# Designing a minibinder against a DUF982 domain protein

The binder covers a mostly helical surface of a DUF982 domain-containing protein from Hyphomicrobiales, where nonpolar side chains lie among lysines and arginines. The binder has 93 residues and meets this surface with its first two helices. All structures here are computed, so read every effect on binding as a prediction rather than a measurement.

Target: MAEDHFEVVTIETDQPGRLANITNTRQAAERLTEKWPAAHKGALYRKAVKACVDHLRGKKDAGAVRKAFIGAAREADIFVREGRHFG

Starting binder: SFDEIADELLEMLDEYKDDPELQELITGMLRVLISLARGRGRRALRRTRRQYRRAMRQYRRLRGRASRRFRRLVRRFERFVRREIRRIARALA

Structure prediction before any mutation:
Amino acid sequence: MAEDHFEVVTIETDQPGRLANITNTRQAAERLTEKWPAAHKGALYRKAVKACVDHLRGKKDAGAVRKAFIGAAREADIFVREGRHFG
Amino acid sequence: SFDEIADELLEMLDEYKDDPELQELITGMLRVLISLARGRGRRALRRTRRQYRRAMRQYRRLRGRASRRFRRLVRRFERFVRREIRRIARALA
Repeated sequence: MAEDHFEVVTIETDQPGRLANITNTRQAAERLTEKWPAAHKGALYRKAVKACVDHLRGKKDAGAVRKAFIGAAREADIFVREGRHFG
Repeated sequence: SFDEIADELLEMLDEYKDDPELQELITGMLRVLISLARGRGRRALRRTRRQYRRAMRQYRRLRGRASRRFRRLVRRFERFVRREIRRIARALA
């Protein structure tokens, strides 16, 4: 359940030029709680953490996590793309 | 209770939005709850114990700045996490 994959979401990291590809709730939760920009923990951040918790407890599906995580990433200005892009 | 504690921690995150150290403590407490939800094996239990101890050391440094409401929440968090750790440890024995 926690390893239910979702279509990739790509974000910036704190290392210049390095991106992270997130495909499941475990990865999303690790980013939100261990490696998130300190000044960017607003309402959408809290929704994303809640979605991760709810999915791990069987109350939401992986799609709900993905949607909330994209929102949090945009709020933090680290969102790059969703899905795969060639070029 | 898991859900109640998680929801209250998220509310406190908003309450302390201007206090980076309390923000980091609350995030660490949420990390403990997430670790409990992720797994019940021996490796997961060791991770949960380690994260719990780290959060409680940080809390002891910061508790003087915490509201009475937040301190009550931490006591409930402590009781809940200790109980879950004991339960998981017994199941692994």

Each step makes replacements in the incumbent, the best binder so far, and is judged against it.

## Step 1: T to I at position 48

Problem: Binder T48, in helix 3, has no lasting contact with the target. What happens to binding with I here?

Solution: It likely goes down, so the incumbent stays. I48 makes no lasting contact either. Small gains and losses appear elsewhere, but the contacts do not explain the decline.

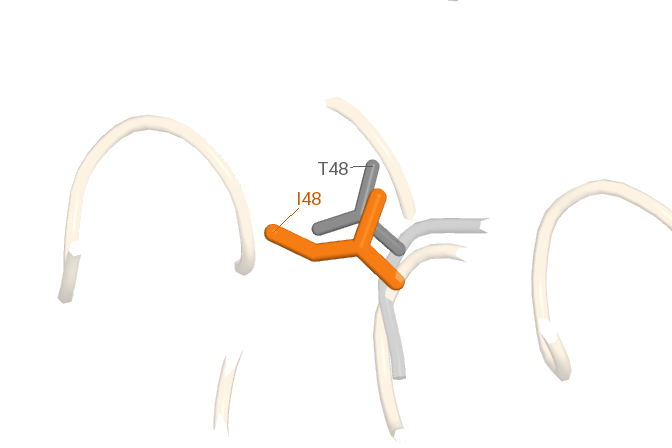
T to I at position 48, old side chain gray and new orange, with no target residue (blue in these close-ups) near enough to draw. These views use one predicted model apiece and draw its polar contacts as dashes; a bond that most other predictions lack is treated as absent in the text.

## Step 2: D to E at position 3

Problem: Binder D3, in helix 1, rests against target R57 and forms salt bridges with R57 and K59. Is E a gain or a loss?

Solution: Seemingly a loss. E3 keeps only the bridge to target R57. The shorter acid may fit more readily, though this model alone cannot show that E is unable to reach K59.

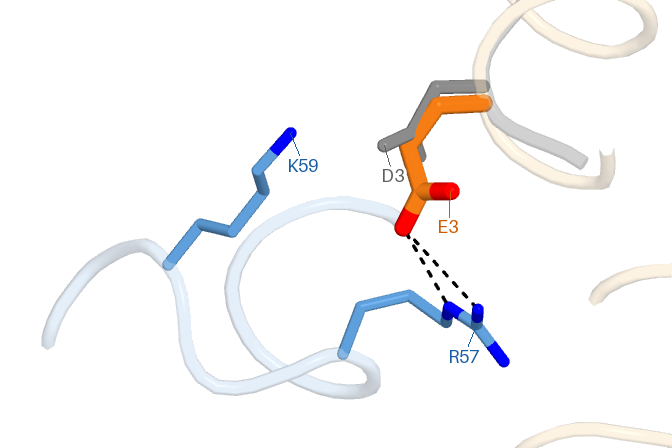
D to E at position 3, with target R57 and K59.

## Step 3: D to N at position 3, E to L at 24, T to E at 27

Problem: Binder D3 pairs with target R57 and K59. In helix 2, E24 pairs with target K41, while T27 hydrogen-bonds to K41 and lies against target T33. Is binding worse or better with these replacements?

Solution: Far worse, by prediction. N3 rests on target R57 without salt bridges, L24 loses contact, and E27 only grazes target Y45 and R46. The lost polar links may matter, but no replacement can be singled out.

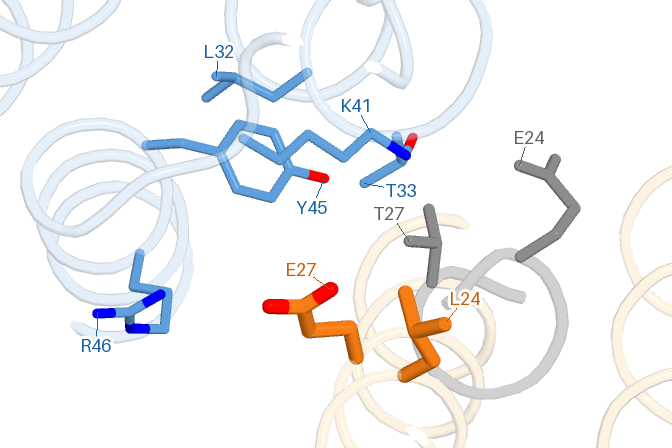
T to E at position 27 and E to L at 24, with target T33, K41, Y45 and R46.

## Step 4: A to G at position 6, A to F at 37, R to K at 38

Problem: Binder A6 brushes target V53, A37 touches target L56, and R38 lies against L56 and the like-charged target R26. Could these replacements weaken the interaction?

Solution: Yes, they likely weaken it greatly. G6 loses contact, F37 still touches target L56, and K38 retains only target R26. Glycine may loosen helix 1 and phenylalanine may crowd the site, but their effects are not separated.

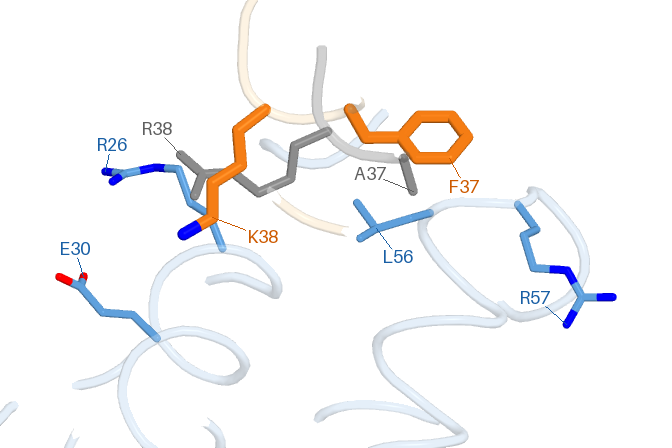
R to K at position 38 and A to F at 37, with target R26, E30, L56 and R57.

## Step 5: A to V at position 6, D to E at 14, G to T at 41

Problem: Binder A6 brushes target V53, D14 rests on and pairs with target R46, and loop residue G41 has no lasting contact. What happens to binding?

Solution: It likely goes up, and all three replacements enter the incumbent. V6 packs against target V53, E14 keeps the salt bridge, and T41 stays clear of the target. Fuller nonpolar packing is a plausible cause, though the credit belongs to the set.

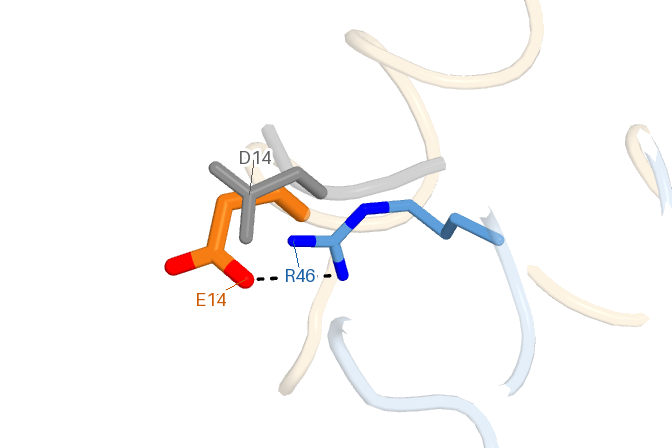
D to E at position 14, with target R46.

## Step 6: L to K at position 10, L to N at 13, E to R at 14

Problem: Binder L10 nestles against target R46, V49 and K50, L13 against target Y45 and R46, and E14 pairs with R46. Would you call this set a gain or a loss?

Solution: Seemingly a large loss. K10 touches only target R46, N13 grazes target K41 and R46, and R14 brings like charge near R46. Together they probably strip nonpolar packing while adding positive charge to a positive neighborhood.

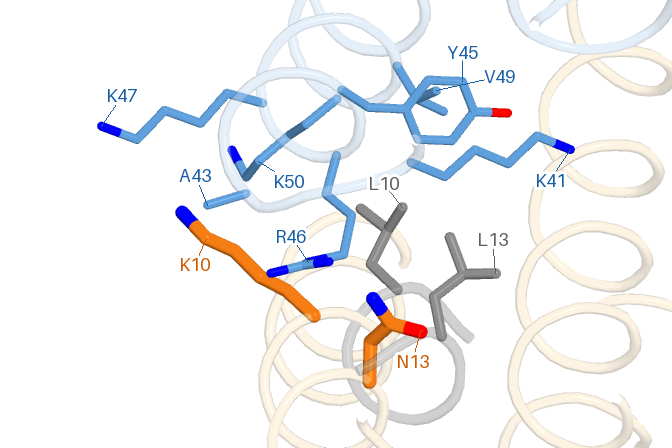
L to K at position 10 and L to N at 13, with target Y45, R46, V49 and K50.

## Step 7: L to I at position 30

Problem: Binder L30 lightly touches target V49. Is binding worse or better with I?

Solution: Neither; it is predicted to be about unchanged, and L30 stays. I30 skims target T33 and V49, so either isomer seems adequate for this light contact.

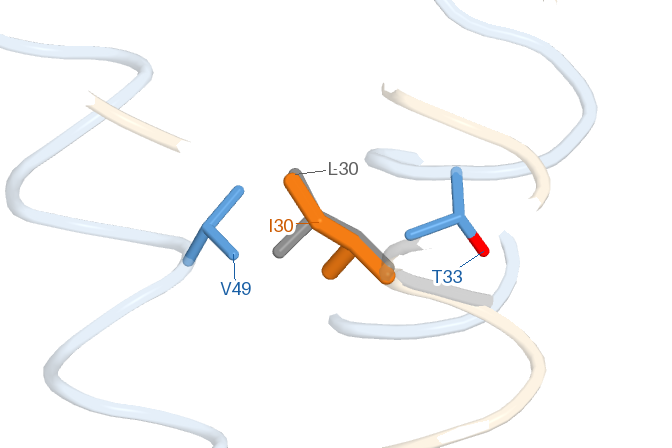
L to I at position 30, with target T33 and V49.

## Step 8: L to F at position 10

Problem: Binder L10 sits against target R46, V49 and K50. Could F weaken the interaction?

Solution: Yes, it likely weakens it sharply. F10 trades target R46 for V53, binder F2 leaves V53, and binder D7 switches from target K50 to R57. The ring probably fits poorly and displaces its neighbors, so being nonpolar seems insufficient.

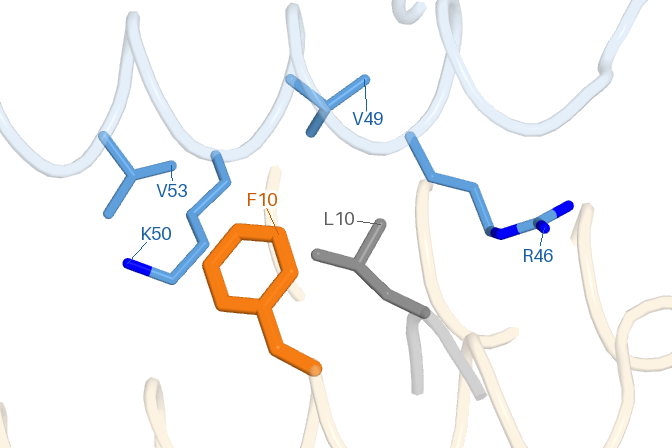
L to F at position 10, with target R46, V49, K50 and V53.

## Step 9: L to E at position 10

Problem: Binder L10 touches target V49 and the positively charged R46 and K50. What happens to binding with E?

Solution: It likely goes far down. The binder shifts, and E10 pairs with target K50 but leaves R46 and V49 and approaches the like-charged target D54. The salt bridge apparently cannot repay the lost nonpolar packing.

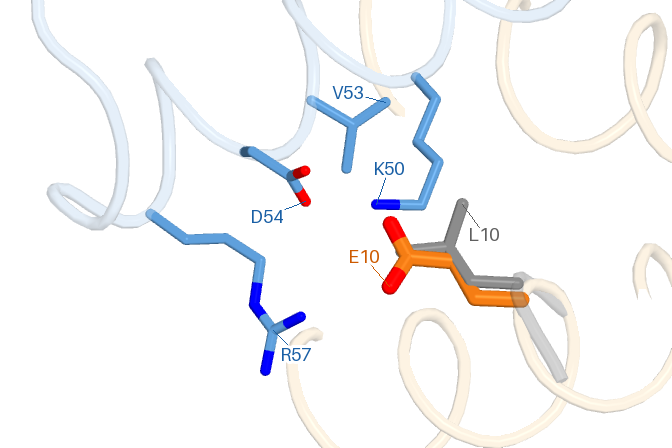
L to E at position 10, with the old binder laid onto the new pose and target K50, V53, D54 and R57.

## Step 10: L to Q at position 10

Problem: Binder L10 lies against target R46, V49 and K50. Is the uncharged, polar Q a gain or a loss?

Solution: Seemingly a large loss. The model finds no reliable placement for the binder, so new contacts cannot be read. Taken with F and E, this suggests that both leucine's shape and its nonpolar character matter.

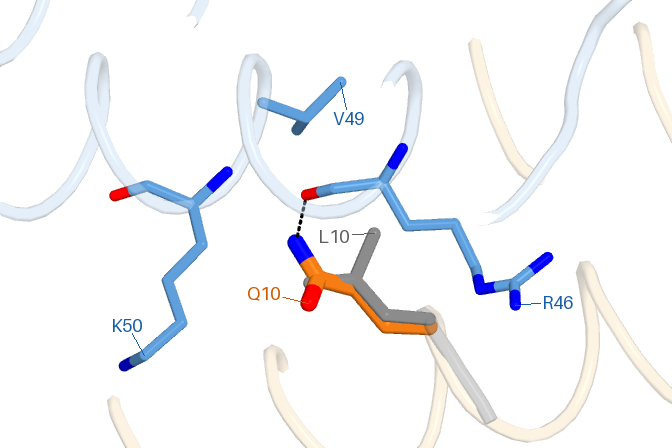
L to Q at position 10, with target R46, V49 and K50.

## Step 11: R to I at position 38

Problem: In the incumbent, binder R38 touches target L56, pairs with target E30 and lies against the like-charged target R26. Is binding worse or better with I?

Solution: Better, by prediction, and I38 joins the incumbent. It packs against target A2 and L56, while binder L30 settles onto target V49. Removing repulsion from R26 while keeping nonpolar contact probably outweighs the lost salt bridge.

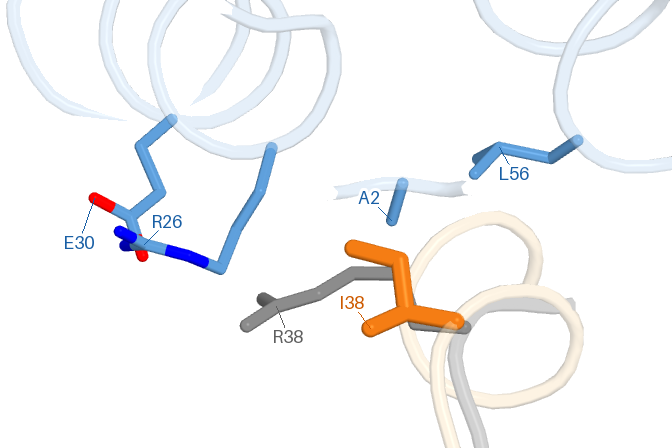
R to I at position 38, with target A2, R26, E30 and L56.

## Step 12: D to S at position 3, L to I at 10, L to N at 30

Problem: Binder D3 pairs with target R57 and K59 near target D54, L10 touches target R46, V49 and K50, and L30 touches V49. Could these replacements weaken the interaction?

Solution: Yes, likely by a wide margin. S3 forms no salt bridges, I10 loses target V49, and N30 hardly reaches it. Both charge pairing and the cover over V49 suffer, and either could contribute.

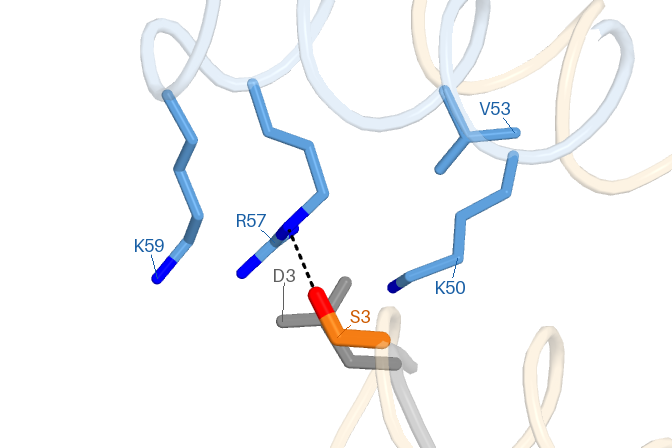
D to S at position 3, with target K50, V53, R57 and K59.

## Step 13: F to Y at position 2, E to K at 14, I to T at 34

Problem: Binder F2 rests on target V53 and R57, E14 pairs with target R46, and I34 packs against target A29 and V53. What happens to binding?

Solution: It likely stays put, as does the incumbent. Y2 keeps its partners, K14 lies against target R46 despite their like charges, and T34 makes only glancing contacts. The contacts do not explain this tolerance, but the salt bridge at 14 appears dispensable in this combination.

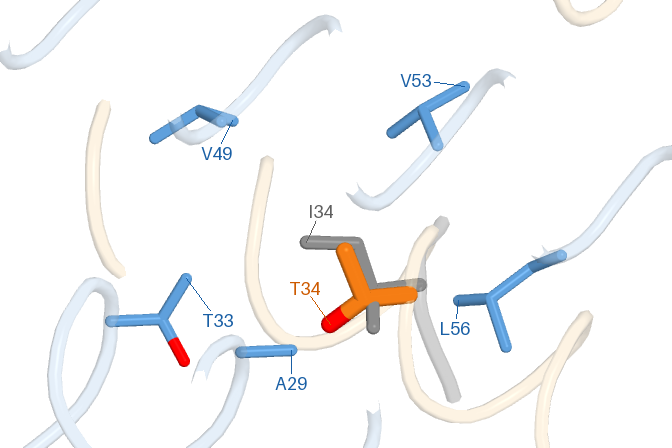
I to T at position 34, with target A29, T33, V53 and L56.

## Step 14: F to L at position 2, D to E at 3, R to F at 31

Problem: Binder F2 touches target V53 and R57, and D3 pairs with target R57 and K59. Binder R31 lies along target T33 and E34, hydrogen-bonding to the T33 backbone. Is this set a gain or a loss?

Solution: Seemingly a large loss. L2 keeps its partners, E3 keeps its salt bridges this time, and F31 packs without the hydrogen bond. That missing bond may contribute, but so may the smaller L2, or E3, which was unfavorable alone.

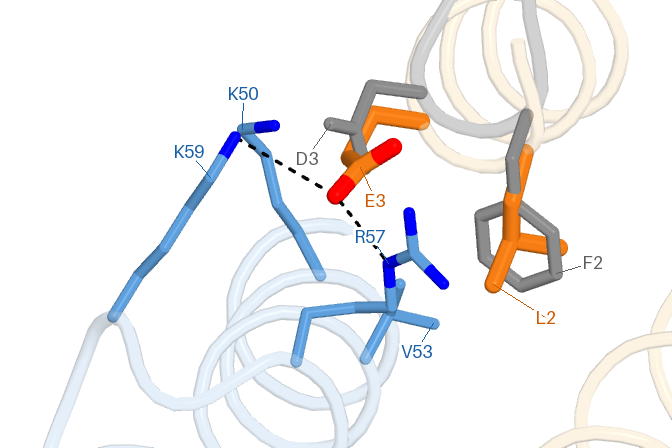
D to E at position 3 and F to L at 2, with target V53, R57 and K59.

## Step 15: Q to R at position 23, A to L at 37, F to L at 80

Problem: Binder Q23 skims target A38, A37 touches target L56, and F80, in helix 4, has no lasting contact. Is binding worse or better with these replacements?

Solution: Neither; the prediction is about unchanged, and none is kept. R23 hydrogen-bonds to the backbone of target K41, L37 spreads over target V53, L56 and R57, and L80 stays clear. Binder F2 leaves V53, perhaps offsetting the gains.

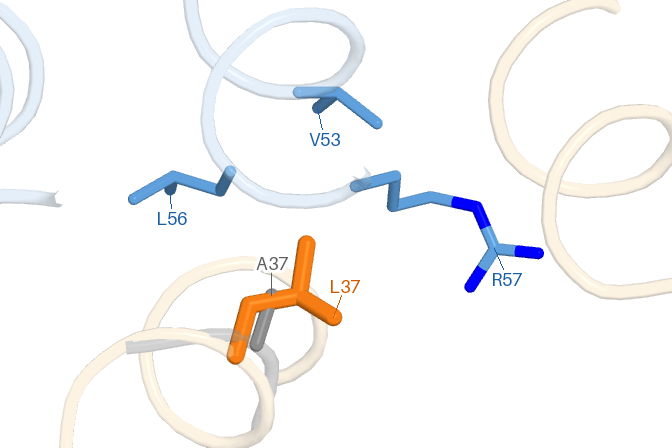
A to L at position 37, with target V53, L56 and R57.

## Step 16: E to D at position 14, T to L at 27, R to Q at 31

Problem: Binder E14 pairs with target R46. T27 touches target T33 and hydrogen-bonds to target K41, while R31 touches target E34 and bonds to the T33 backbone. Could this set weaken the interaction?

Solution: Yes, it likely weakens it severely. D14 keeps the salt bridge, L27 leans on target K41 and Y45, and Q31 hydrogen-bonds to target E34. Losing the original hydrogen bonds and the grip on T33 may be responsible.

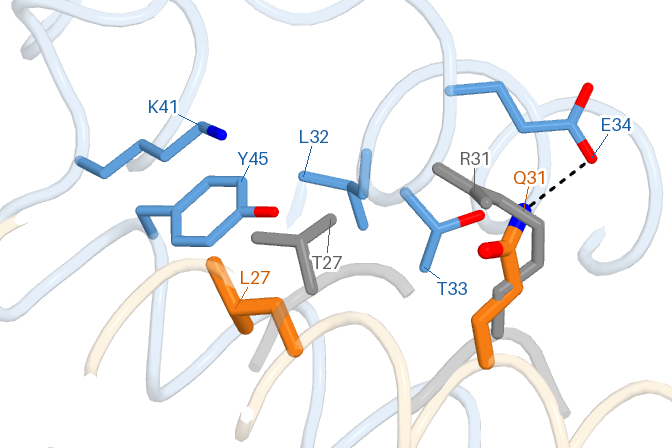
T to L at position 27 and R to Q at 31, with target T33, E34, K41 and Y45.

## Step 17: T to L at position 27

Problem: Binder T27 rests on target T33 and hydrogen-bonds to target K41. What happens to binding with L alone?

Solution: It likely goes far down. L27 only brushes target T33, K41 and Y45, while binder L13 and L30 lose some packing. A small side chain with a hydroxyl probably suits this spot, and this replacement could account for much of step 16's decline.

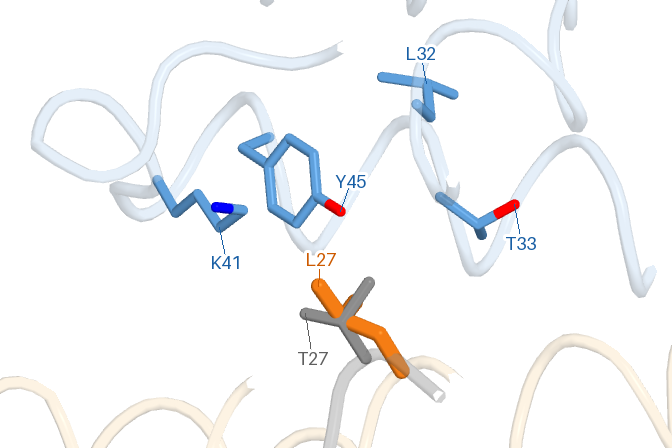
T to L at position 27, with target T33, K41 and Y45.

## Step 18: I to L at position 38

Problem: Binder I38 packs against target A2 and L56. Is L a gain or a loss?

Solution: Seemingly neither; a wash, so I38 stays. L38 touches target R26 and L56. Uncharged, nonpolar bulk appears to matter more here than exact branching.

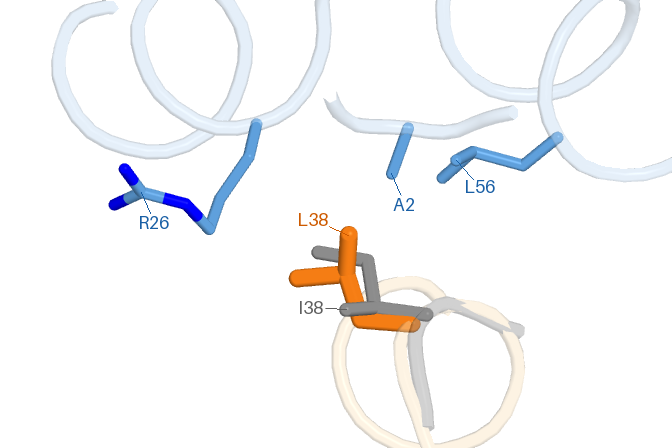
I to L at position 38, with target A2, R26 and L56.

## Step 19: F to Y at position 2

Problem: Binder F2 rests on target V53 and R57. Is binding worse or better with Y alone?

Solution: Neither; it should stay similar, and F2 remains. Y2 touches the same residues, suggesting that the ring does the work and the hydroxyl adds little.

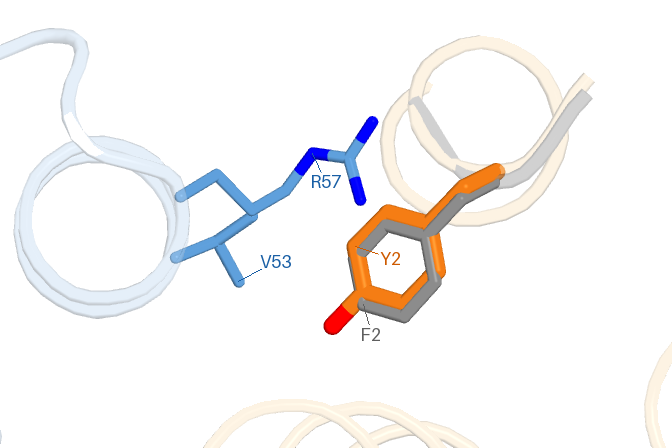
F to Y at position 2, with target V53 and R57.

## What this target wants

The best design comes from step 11, carrying V6, E14, T41 and I38. It is predicted to bind far better than the start, with a confidently modeled interface.

Final binder: SFDEIVDELLEMLEEYKDDPELQELITGMLRVLISLAIGRTRRALRRTRRQYRRAMRQYRRLRGRASRRFRRLVRRFERFVRREIRRIARALA

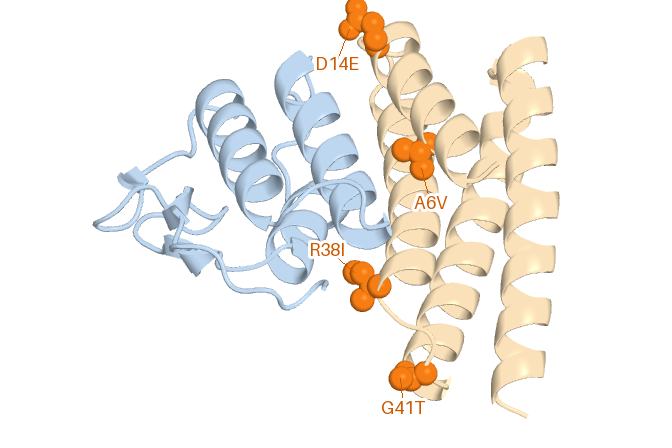
The final complex, target pale blue and binder pale orange, with side chains that differ from the start as orange spheres.

The predictions favor nonpolar cover over target V49, V53 and L56. Binder position 10 appears to need leucine, with F, E and Q each very costly. Around it sit V6 and L13, a ring such as F or Y at position 2, and L or I at 30. Position 38 favors I or L over a positive charge beside target R26.

Among polar contacts, the predictions favor D over E at binder position 3, facing target R57 and K59, and T at 27, bonded to target K41. Binder D7, E24 and R31 also make polar links in the best design, though none is tested alone. Positions 14, 34 and 37 seem more forgiving, at least in combination with other replacements. The clearest things to avoid are a ring or polar group at position 10 and a bulky nonpolar replacement for T27.